# Design review: a 73-residue minibinder against the cell fate regulator YmcA

The target is YmcA from Bacillaceae, a regulator that helps control sporulation, competence and biofilm development. Every structure and every binding outcome here was computed, not measured, so read each as a prediction.

Target sequence: MTYTKEQIIEKALELADMISNTEEVSFYKKAEEKINGHEKVQGLIAEIKKHQKEAVNLQHYRKHEALKQVEEKIDRLMNEVDEIPLVKEFKQSQTEVNDLLQMIASTISDTVTNKITNSNN

Starting binder sequence: MRSPESRLARAALRGYAIWEAFYPPRSPEGLELFLRAEDALEDDEEDDEPIERFLAAQPTEVRITFGLLALIS

A model of the two together, with the target as the first chain:
């Protein structure tokens, strides 16, 4: 029996819908909405991105002393954002979703590998 | 207008961009690829190449996670 690529993609989309209806993913989506609407967090993320772009330019021109200063600024901004309680909540939700997704990915990978091994036997 | 594959790649990058604000790439090459991909997304460029380059440069484990994350988005 041979399945087309389109049939496989259709099943993948069905799986994604099921995953989206788990408690882990529902909690993650609500936390993501709070993060996206949080002015202080978004401001810090924008400032971090501004300095990341500056760091890429400084690395390109081999301005090592200035690069070190920008990298230290980025680290301080990252520490500041990490102390925000909403960010801690969001990172916990990311961990829970990532654990779920890794378990699903591993199950699929193990199943496919076992079928290949059993076919060769 | 966009293909399902392009929509998935863009969704994966949006999710990764939020994730990456807290865990930025440490190598200059990785950071440059990420920033270029994000600019392509923000400017709504029609060409997916910068986004696909960034995603293709990620380790296989990370690409699998991105793919699943994109599907739940």
């Amino acid at each position: 029996m041979t399945y087309t690529k389109e049939q496989i993609i259709e099943k993948a989309l069905e799986l994604a819908d099921m995953i989206s209806n788990t408690e882990e993913v529902s909690f993650y989506k609500k936390a993501e909405e709070k993060i996206n609407g949080h002015e202080k967090v978004q401001g810090l993320i924008a400032e971090i991105k501004k300095h990341q772009k500056e760091a890429v330019n400084l690395q390109h021109y081999r301005k090592h002393e200035a690069l070190k200063q920008v990298e230290e600024k980025i680290d301080r901004l990252m520490n500041e954002v990490d102390e925000i309680p909403l960010v801690k909540e969001f990172k916990q939700s990311q961990t829970e979703v990532n654990d779920l997704l890794q378990m699903i990915a591993s199950t699929i990978s193990d199943t496919v590998t076992n079928k290949i091994t059993n076919s060769n036997n | 207008m966009r293909s399902p594959e392009s929509r998935l790649a863009r969704a994966a990058l949006r999710g990764y961009a939020i994730w990456e604000a807290f865990y930025p790439p440490r190598s200059p090459e990785g950071l440059e690829l990420f920033l270029r991909a994000e600019d392509a997304l923000e400017d709504d460029e029609e060409d997916d190449e910068p986004i696909e380059r960034f995603l293709a440069a990620q380790p296989t484990e990370v690409r699998i996670t991105f793919g699943l994350l994109a599907l739940i988005s």

The site lies across the target's helices. Ile35, Val41, Ile45, Val81, Val87 and Phe90 form a nonpolar pocket, with Lys49 and Lys53 as a positive patch nearby. Ala55, Val56 and Leu67 offer more nonpolar surface, and Tyr28, Gln94, Val97, Asn98 and Leu101 line another face. The starting binder met the site with helix 1 (Ile18 to Phe22), the loop after it (Tyr23, Pro24), helix 2 (Pro28 to Glu42) and helix 4 (Leu68 to Ile72).

## 1. Ala21 and Glu38

The first candidate put arginine in place of Ala21 and aspartate in place of Glu38. Ala21, on helix 1, touched the target's Ile45. Glu38, on helix 2, packed against Lys49 and formed a salt bridge with it.

The pair brought a predicted gain in affinity, and both swaps were carried forward. Arg21 still covered Ile45, although its positive charge sat close to Lys49. Asp38 kept the salt bridge, and the binder's Asp39 added one to the same lysine, while Leu69 lost Tyr28. The extra acidic contact with Lys49 may have helped, but the two swaps were not separated.

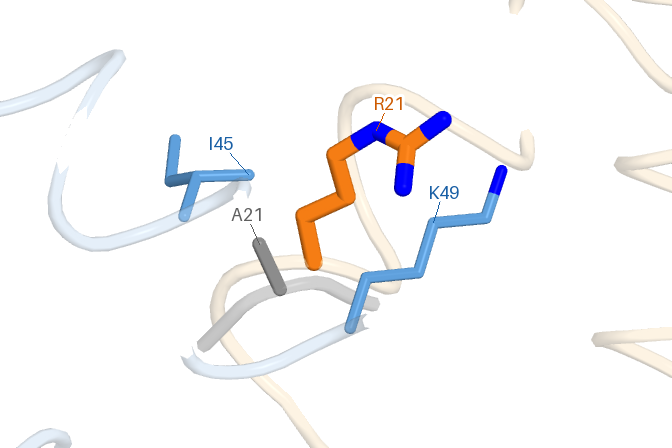
Arginine in place of Ala21, near target residues Ile45 and Lys49, with the old side chain gray, the new one orange and the target blue. The close-ups each come from a single predicted structure, whose polar contacts are dashed; the text follows the consensus of the predictions, so the two can differ.

## 2. Ile18, Tyr23 and Ile72

Next came glutamine in place of Ile18, asparagine in place of Tyr23 and valine in place of Ile72. Ile18 lay on Phe90, and loop residue Tyr23 lay on Lys91. Ile72, on helix 4, packed against Ala16, Ile19 and Val25, and its backbone hydrogen-bonded to Lys29.

Predicted affinity was higher than that of the best design so far, so all three swaps stayed. Gln18 kept Phe90 and gained hydrogen bonds to Glu32 and Asn36 of the target. Asn23 made only light contact with Lys91 and Gln94. Val72 gave up Val25 but kept its other contacts. A likely contributor is Gln18, whose polar group suits polar neighbors.

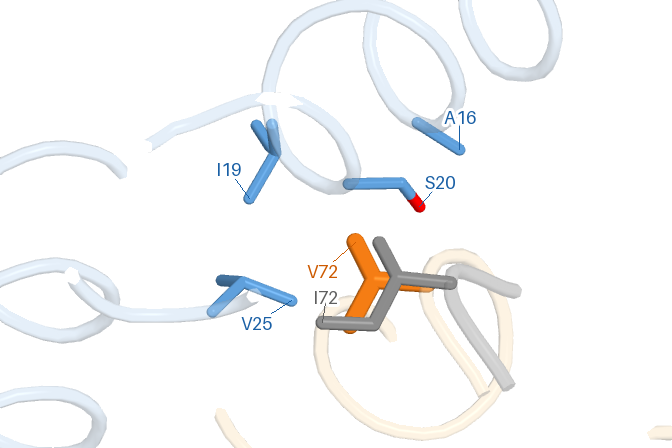
Valine in place of Ile72, near target residues Ala16, Ile19, Ser20 and Val25.

## 3. Asp38, Ile64 and Thr65

This candidate carried asparagine in place of Asp38, phenylalanine in place of Ile64 and leucine in place of Thr65. Asp38 held its salt bridge with Lys49. On helix 4, Ile64 grazed Ala105 and Thr65 packed on Leu101.

Relative to the best design so far, the trio seemed to disfavor complex formation in the model, and none was kept. Asn38 only brushed Lys49, while positions 64 and 65 kept their old contacts. Trp19 gained Tyr28, Val97 and a backbone hydrogen bond to Gln94, but Gln18 lost Phe90, Phe22 lost its backbone hydrogen bond to Lys91, and Leu35 lost Lys49. One plausible cost is the missing negative charge opposite Lys49.

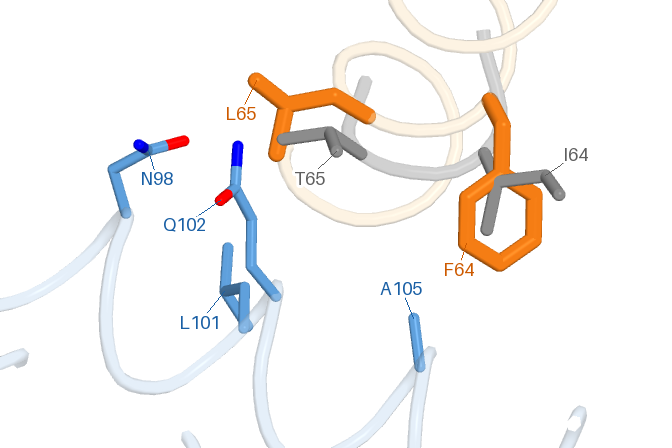
Leucine in place of Thr65 and phenylalanine in place of Ile64, near target residues Asn98, Leu101, Gln102 and Ala105.

## 4. Trp19, Arg21, Phe22 and Leu35

Four swaps came together: leucine in place of Trp19, isoleucine in place of Arg21, glutamine in place of Phe22 and asparagine in place of Leu35. Trp19 packed on Gln94 and Arg21 on Ile45. Phe22 filled the pocket formed by Ile35, Val41, Ile45, Val81, Val87 and Phe90, also touching Lys91 and hydrogen-bonding to it through its backbone. Leu35 covered Lys49, Gln52 and Lys53.

For this variant, the predicted binding affinity declined sharply, and the swaps were dropped. The model could not place the binder reliably, so there are no new contacts to compare. Polar glutamine probably suits the nonpolar pocket poorly, though the other three swaps may share the blame.

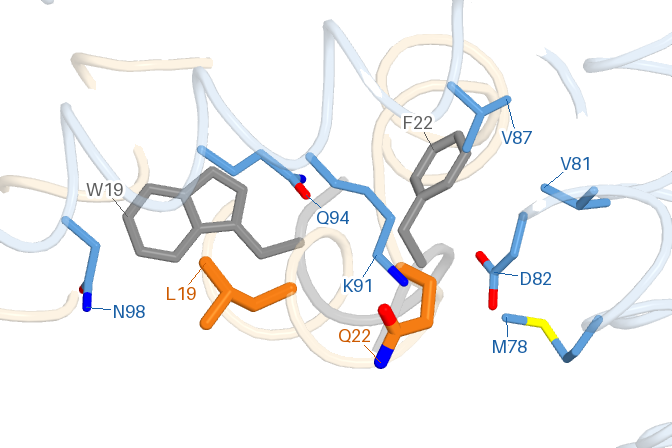
Glutamine in place of Phe22 and leucine in place of Trp19, laid onto the earlier design's pose near target residues Met78, Val81, Asp82, Val87, Lys91, Gln94 and Asn98.

## 5. Ala9 and Phe22

Here leucine replaced both Ala9 and Phe22. Ala9, on helix 1, had no steady target contact; Phe22 sat in the pocket described above.

The predicted effect on binding was null, and the best design so far stood unchanged. Leu22 kept Ile45, Val81, Val87, Phe90 and the backbone hydrogen bond to Lys91, but lost Ile35 and Val41. Gly15 gained a backbone hydrogen bond to Tyr28, and Gln18 exchanged its hydrogen bond to Glu32 for packing on Ile35. Leucine is smaller than phenylalanine but still nonpolar, which may be why the pocket accepted it.

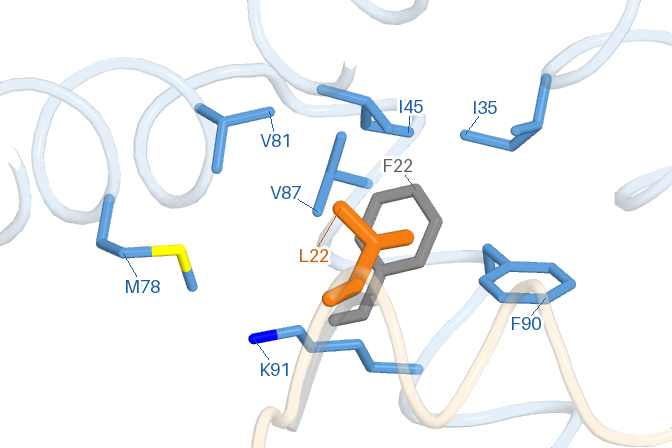
Leucine in place of Phe22, near target residues Ile35, Ile45, Met78, Val81, Val87, Phe90 and Lys91.

## 6. Pro28 and Leu68

This candidate placed leucine in place of Pro28, at the start of helix 2, and isoleucine in place of Leu68, on helix 4. Pro28 touched Gln59, and Leu68 packed on Leu101.

The two swaps left the design a stronger binder by prediction, and both were carried forward. Leu28 reached Ala55 and Leu67 as well as Gln59, Ile68 kept Leu101, and the binder's Glu32 gained a hydrogen bond to His60. The added nonpolar contact around residue 28 is the likeliest source of the gain.

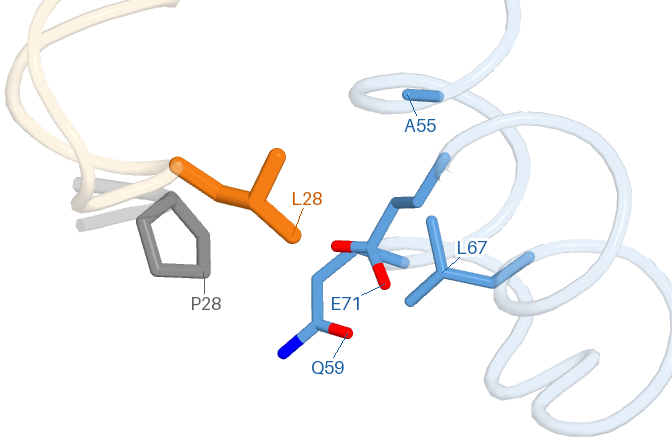
Leucine in place of Pro28, near target residues Ala55, Gln59, Leu67 and Glu71.

## 7. Pro24 and Asp38

The swaps were tyrosine in place of Pro24 and arginine in place of Asp38. Pro24, in the loop, packed on Met78, and Asp38 paired with Lys49.

The result was a large predicted loss of affinity, and neither swap was kept. No dependable placement emerged from the model. Arginine at 38 would set positive charge against Lys49, a probable penalty, but the bulkier residue at 24 cannot be ruled out.

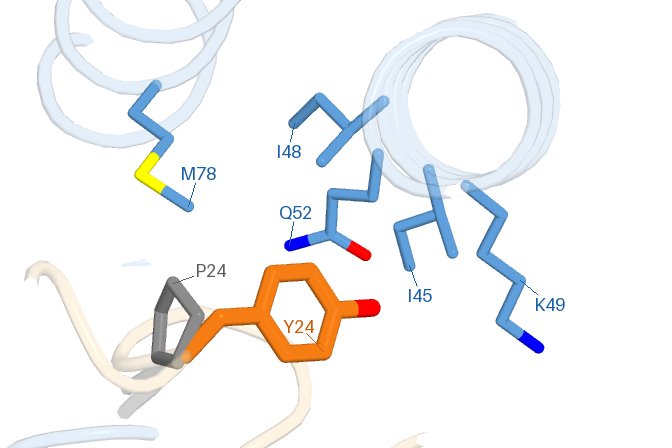
Tyrosine in place of Pro24, near target residues Ile45, Ile48, Lys49, Gln52 and Met78.

## 8. Glu20

A single swap put alanine in place of Glu20, a helix 1 residue without steady target contact.

Predicted affinity was similar to that of the best design so far, which remained the base. Ala20 made no steady contact either, consistent with a position that matters little to the interface.

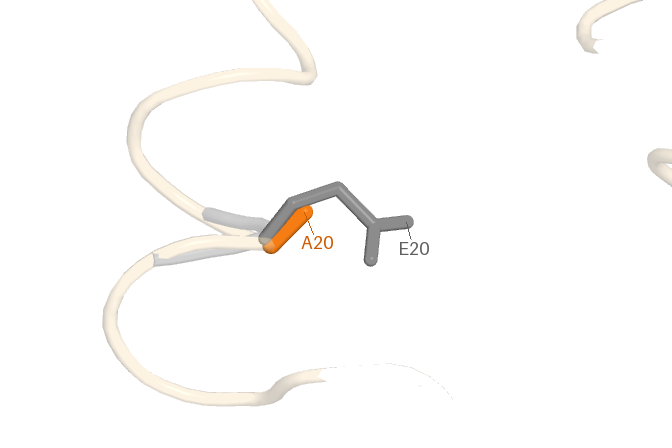
Alanine in place of Glu20, with no target residue close enough to be drawn.

## 9. Arg21 and Asp39

Tryptophan went in place of Arg21 and tyrosine in place of Asp39. Arg21 covered Ile45, while Asp39, on helix 2, formed salt bridges with Lys49 and Lys53.

The pair seemed to disfavor complex formation strongly in the prediction, and it was set aside. The binder had no trustworthy position on the target. Losing the negative charge of Asp39 beside two lysines is a reasonable suspect, but bulky Trp21 was tested only alongside it.

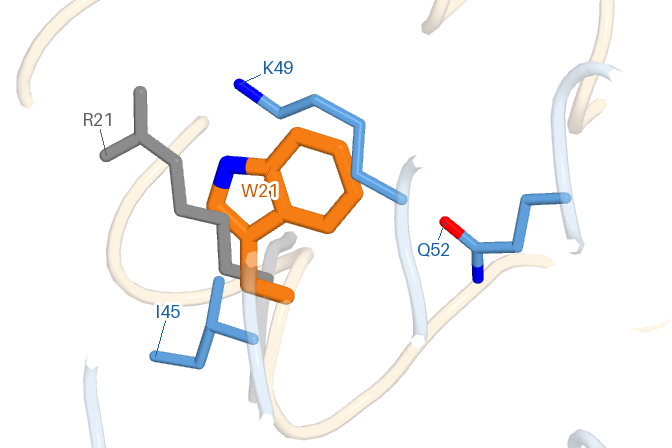
Tryptophan in place of Arg21, near target residues Ile45, Lys49 and Gln52.

## 10. Phe22, Leu31 and Leu69

Methionine replaced Phe22, glutamate replaced Leu31 and isoleucine replaced Leu69. Phe22 filled its pocket, Leu31 on helix 2 packed on Gln52 and Val56, and Leu69 on helix 4 packed on Tyr28.

Predicted binding affinity fell steeply, and the swaps were not kept. The binder shifted on the target. Met22 held only Ile45 and Phe90, Glu31 lost Val56, and Ile69 made slight contact with Asn98 and Leu101. Hydrogen bonds from Gln18 and Asn23 disappeared too. Charged glutamate probably fits poorly beside Val56, though the shift may reflect all three swaps.

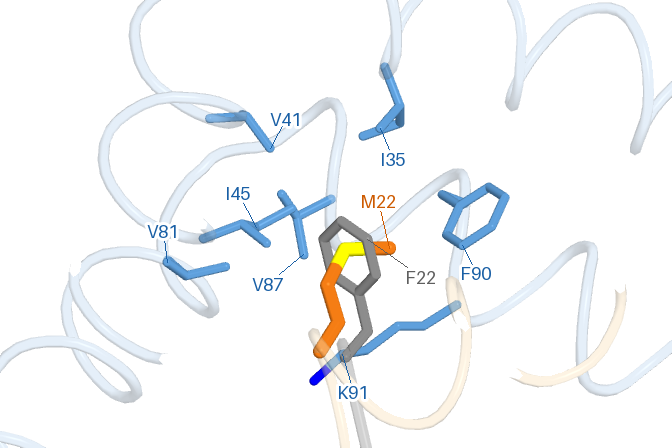
Methionine in place of Phe22, near target residues Ile35, Val41, Ile45, Val81, Val87, Phe90 and Lys91.

## 11. Glu52

Leucine was tried alone in place of Glu52, a helix 3 residue away from the interface.

The predicted effect on binding was null, and the swap was not adopted at this point. Leu52 also lacked steady target contact, so little change was to be expected.

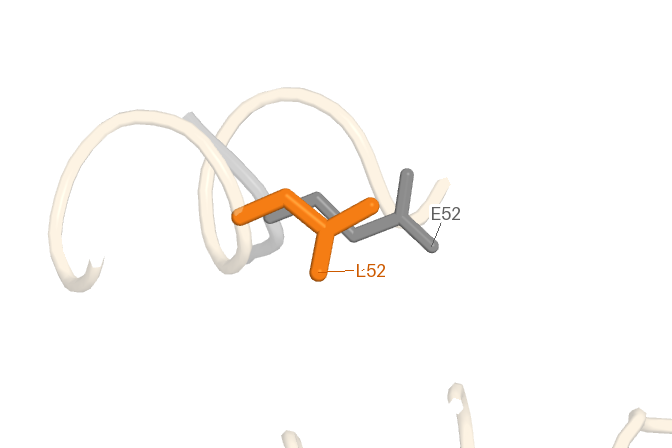
Leucine in place of Glu52, with no target residue close enough to be drawn.

## 12. Ala9, Leu13, Gly15 and Glu52

This candidate combined leucine in place of Ala9, methionine in place of Leu13, valine in place of Gly15 and leucine in place of Glu52. Only Gly15 came near the target, lightly touching Tyr28.

The set made a stronger binder in the prediction, and all four swaps were carried forward. Val15 touched Tyr28 no more firmly than glycine had, and Leu69 gained Val97. The contacts do not explain the gain. Leucine at 52 had been neutral alone, and leucine at 9 neutral alongside Leu22, so credit stays with the combination.

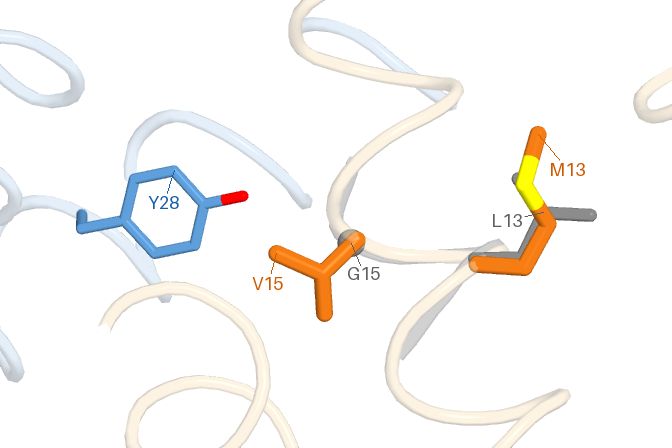
Valine in place of Gly15 and methionine in place of Leu13, near target residue Tyr28.

## 13. Tyr16

Alanine went in place of Tyr16, a helix 1 residue with no steady target contact.

This single swap brought a predicted gain in affinity and was carried forward. Ala16 touched nothing on the target, but Trp19 gained Tyr28, Glu61 gained a backbone hydrogen bond to Gln102, and Thr65 exchanged packing on Leu101 for a hydrogen bond to Asn98. Any benefit was therefore probably indirect, and the contacts do not show how it arose.

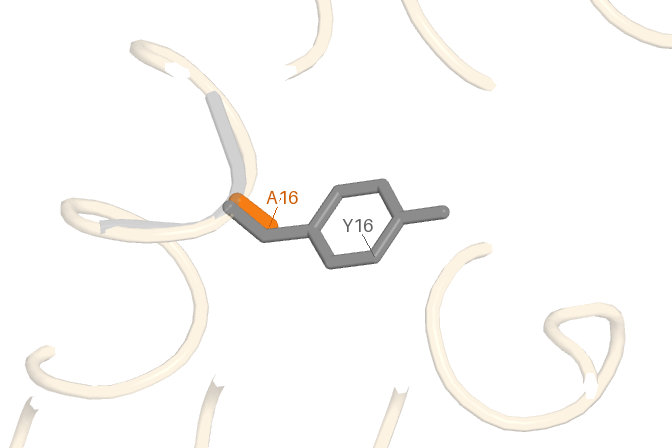
Alanine in place of Tyr16, with no target residue close enough to be drawn.

## 14. Leu35, Asp38, Glu42 and Thr65

The swaps were methionine in place of Leu35, leucine in place of Asp38, arginine in place of Glu42 and histidine in place of Thr65. Leu35 covered Lys49, Gln52 and Lys53; Asp38 and Glu42 both paired with Lys49; Thr65 hydrogen-bonded to Asn98 and Gln102.

Predicted affinity was far lower than that of the best design so far, and nothing was kept. The model gave no reliable placement. Removing two negative charges near Lys49 and adding a positive one is the likeliest problem, without clearing the other swaps.

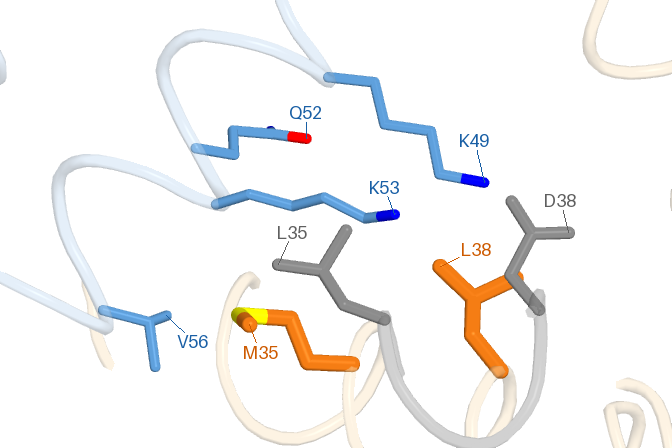
Methionine in place of Leu35 and leucine in place of Asp38, laid onto the earlier design's pose near target residues Lys49, Gln52, Lys53 and Val56.

## 15. Gln18, Phe22, Glu32 and Leu69

Tyrosine replaced Gln18, Phe22 and Leu69, and leucine replaced Glu32. Gln18 hydrogen-bonded to Glu32 and Asn36 of the target and packed on Phe90. Phe22 filled its pocket, the binder's Glu32 touched Val56, and Leu69 packed on Tyr28 and Val97.

Together the swaps seemed to disfavor complex formation heavily in the model, and they were dropped. The binder could not be placed with any certainty. Tyrosine brings a polar hydroxyl to the nonpolar pocket at 22, a possible cost, but four simultaneous swaps leave the cause open.

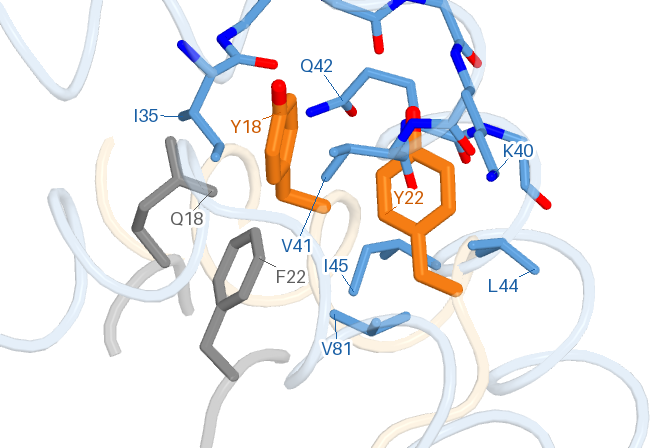
Tyrosine in place of Phe22 and Gln18, laid onto the earlier design's pose near target residues Ile35 to Val41 and Ile45.

## 16. Arg21 and Pro24

Glutamate went in place of Arg21 and arginine in place of Pro24. Arg21 packed on Ile45 and Pro24 on Met78.

The predicted binding affinity declined greatly, and both swaps were rejected. Again the model settled on no dependable placement. Arginine is larger than proline and charged, so it may suit Met78 poorly; the share due to Glu21 is unknown.

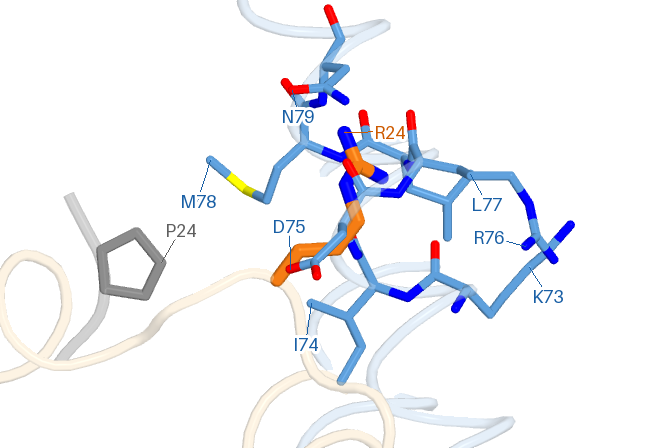
Arginine in place of Pro24, laid onto the earlier design's pose near target residues Lys73 to Asn79, including Met78.

## 17. Leu28 and Leu31

Tyrosine replaced Leu28 and glutamine replaced Leu31. Leu28 packed on Ala55, Gln59 and Leu67, and Leu31 on Gln52 and Val56.

The predicted effect was null, and the best design so far was retained. Tyr28 lost Ala55 but gained a hydrogen bond to Glu71, Gln31 touched its neighbors only lightly, and Gln18 gained a backbone hydrogen bond to Gln94. The new polar contacts may have offset the weaker nonpolar ones.

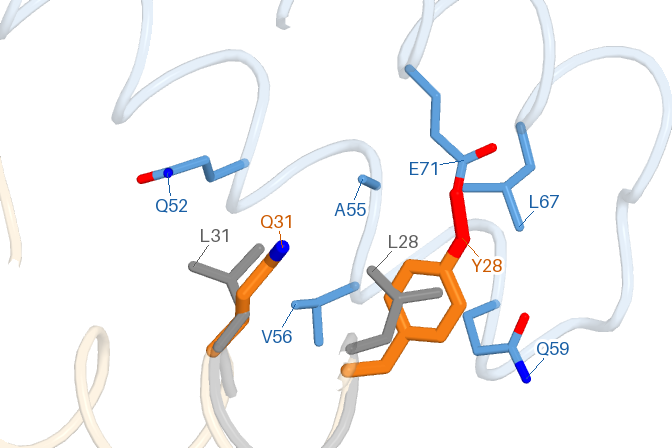
Tyrosine in place of Leu28 and glutamine in place of Leu31, near target residues Gln52, Ala55, Val56, Gln59, Leu67 and Glu71.

## 18. Phe22 and Leu71

Leucine returned in place of Phe22, now with isoleucine in place of Leu71. Phe22 filled the pocket; Leu71, on helix 4, had no steady contact.

The swaps left an equally good binder by prediction, and neither was adopted. Leu22 kept Ile45, Phe90 and the backbone hydrogen bond to Lys91, losing the rest. Trp19 gained a hydrogen bond to Tyr28 and packing on Asn98, while Gln18 lost Phe90, Asn23 lost its hydrogen bond to Gln94, and Leu28 lost Ala55. The retained nonpolar contact may explain why leucine was tolerated.

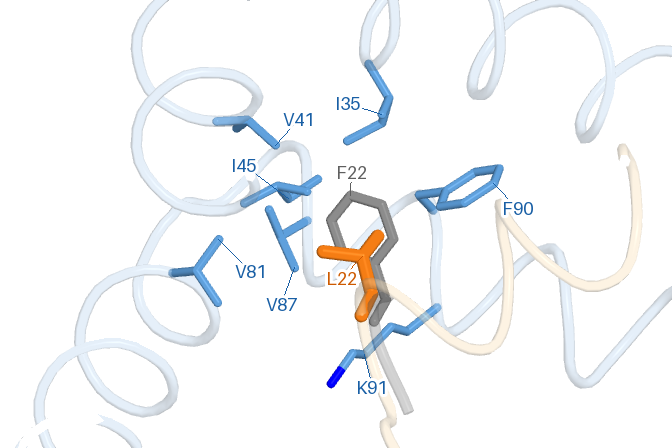
Leucine in place of Phe22, near target residues Ile35, Val41, Ile45, Val81, Val87, Phe90 and Lys91.

## 19. Glu61

Lysine was placed in place of Glu61, the helix 4 residue whose backbone hydrogen-bonded to Gln102.

Predicted affinity was at parity, and the swap was not carried forward. Lys61 kept the backbone hydrogen bond and also packed on Gln102. Because that bond does not depend on the side chain, tolerance here is unsurprising.

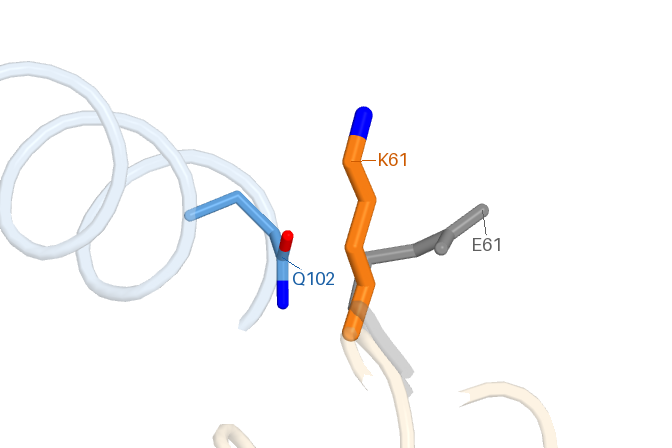
Lysine in place of Glu61, near target residue Gln102.

## The best design overall

The best design was the one reached with alanine in place of Tyr16. It holds every swap carried forward, and its predicted affinity is far above that of the starting binder.

Final binder sequence: MRSPESRLLRAAMRVAAQWERFNPPRSLEGLELFLRADDALEDDEEDDEPILRFLAAQPTEVRITFGILALVS

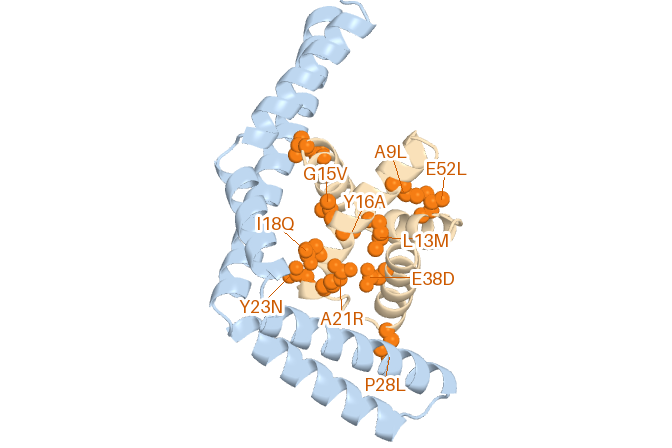
The whole final complex, with the target pale blue, the binder pale orange and the side chains that differ from the start shown as orange spheres.

## What this target wants from a binder

The predictions favor a large nonpolar side chain at position 22, in the pocket around Ile45 and Phe90. Phenylalanine made the most contacts and leucine held level twice, while glutamine, methionine and tyrosine appeared only in groups that fell far behind.

They also favor acids at 38, 39 and 42, facing Lys49 and Lys53. Aspartate and glutamate both served at 38. Every candidate that put a neutral or positive residue at any of these positions was predicted to be worse, always with other swaps present.

Along helix 2, leucine suits 28, 31 and 35. Tyrosine at 28 with glutamine at 31 was tolerated, but glutamate at 31 appeared in a failed group, as did asparagine and methionine at 35. On helix 4, the best design used isoleucine at 68, leucine at 69 and valine at 72 for nonpolar contact, with threonine at 65 bonding to Asn98 and Gln102.

Glutamine at 18 suits the polar pair Glu32 and Asn36, and Trp19 and Arg21 are worth keeping. Proline at 24 looks safest beside Met78, since tyrosine and arginine both featured in steep predicted losses, though never alone.

Positions 20, 52 and 61 tolerated single swaps and offer room for other needs. Position 16 shows that a residue without target contact can still matter: alanine there gave the only predicted gain from a swap tested alone. For the grouped swaps, testing each one separately would be the most useful next step.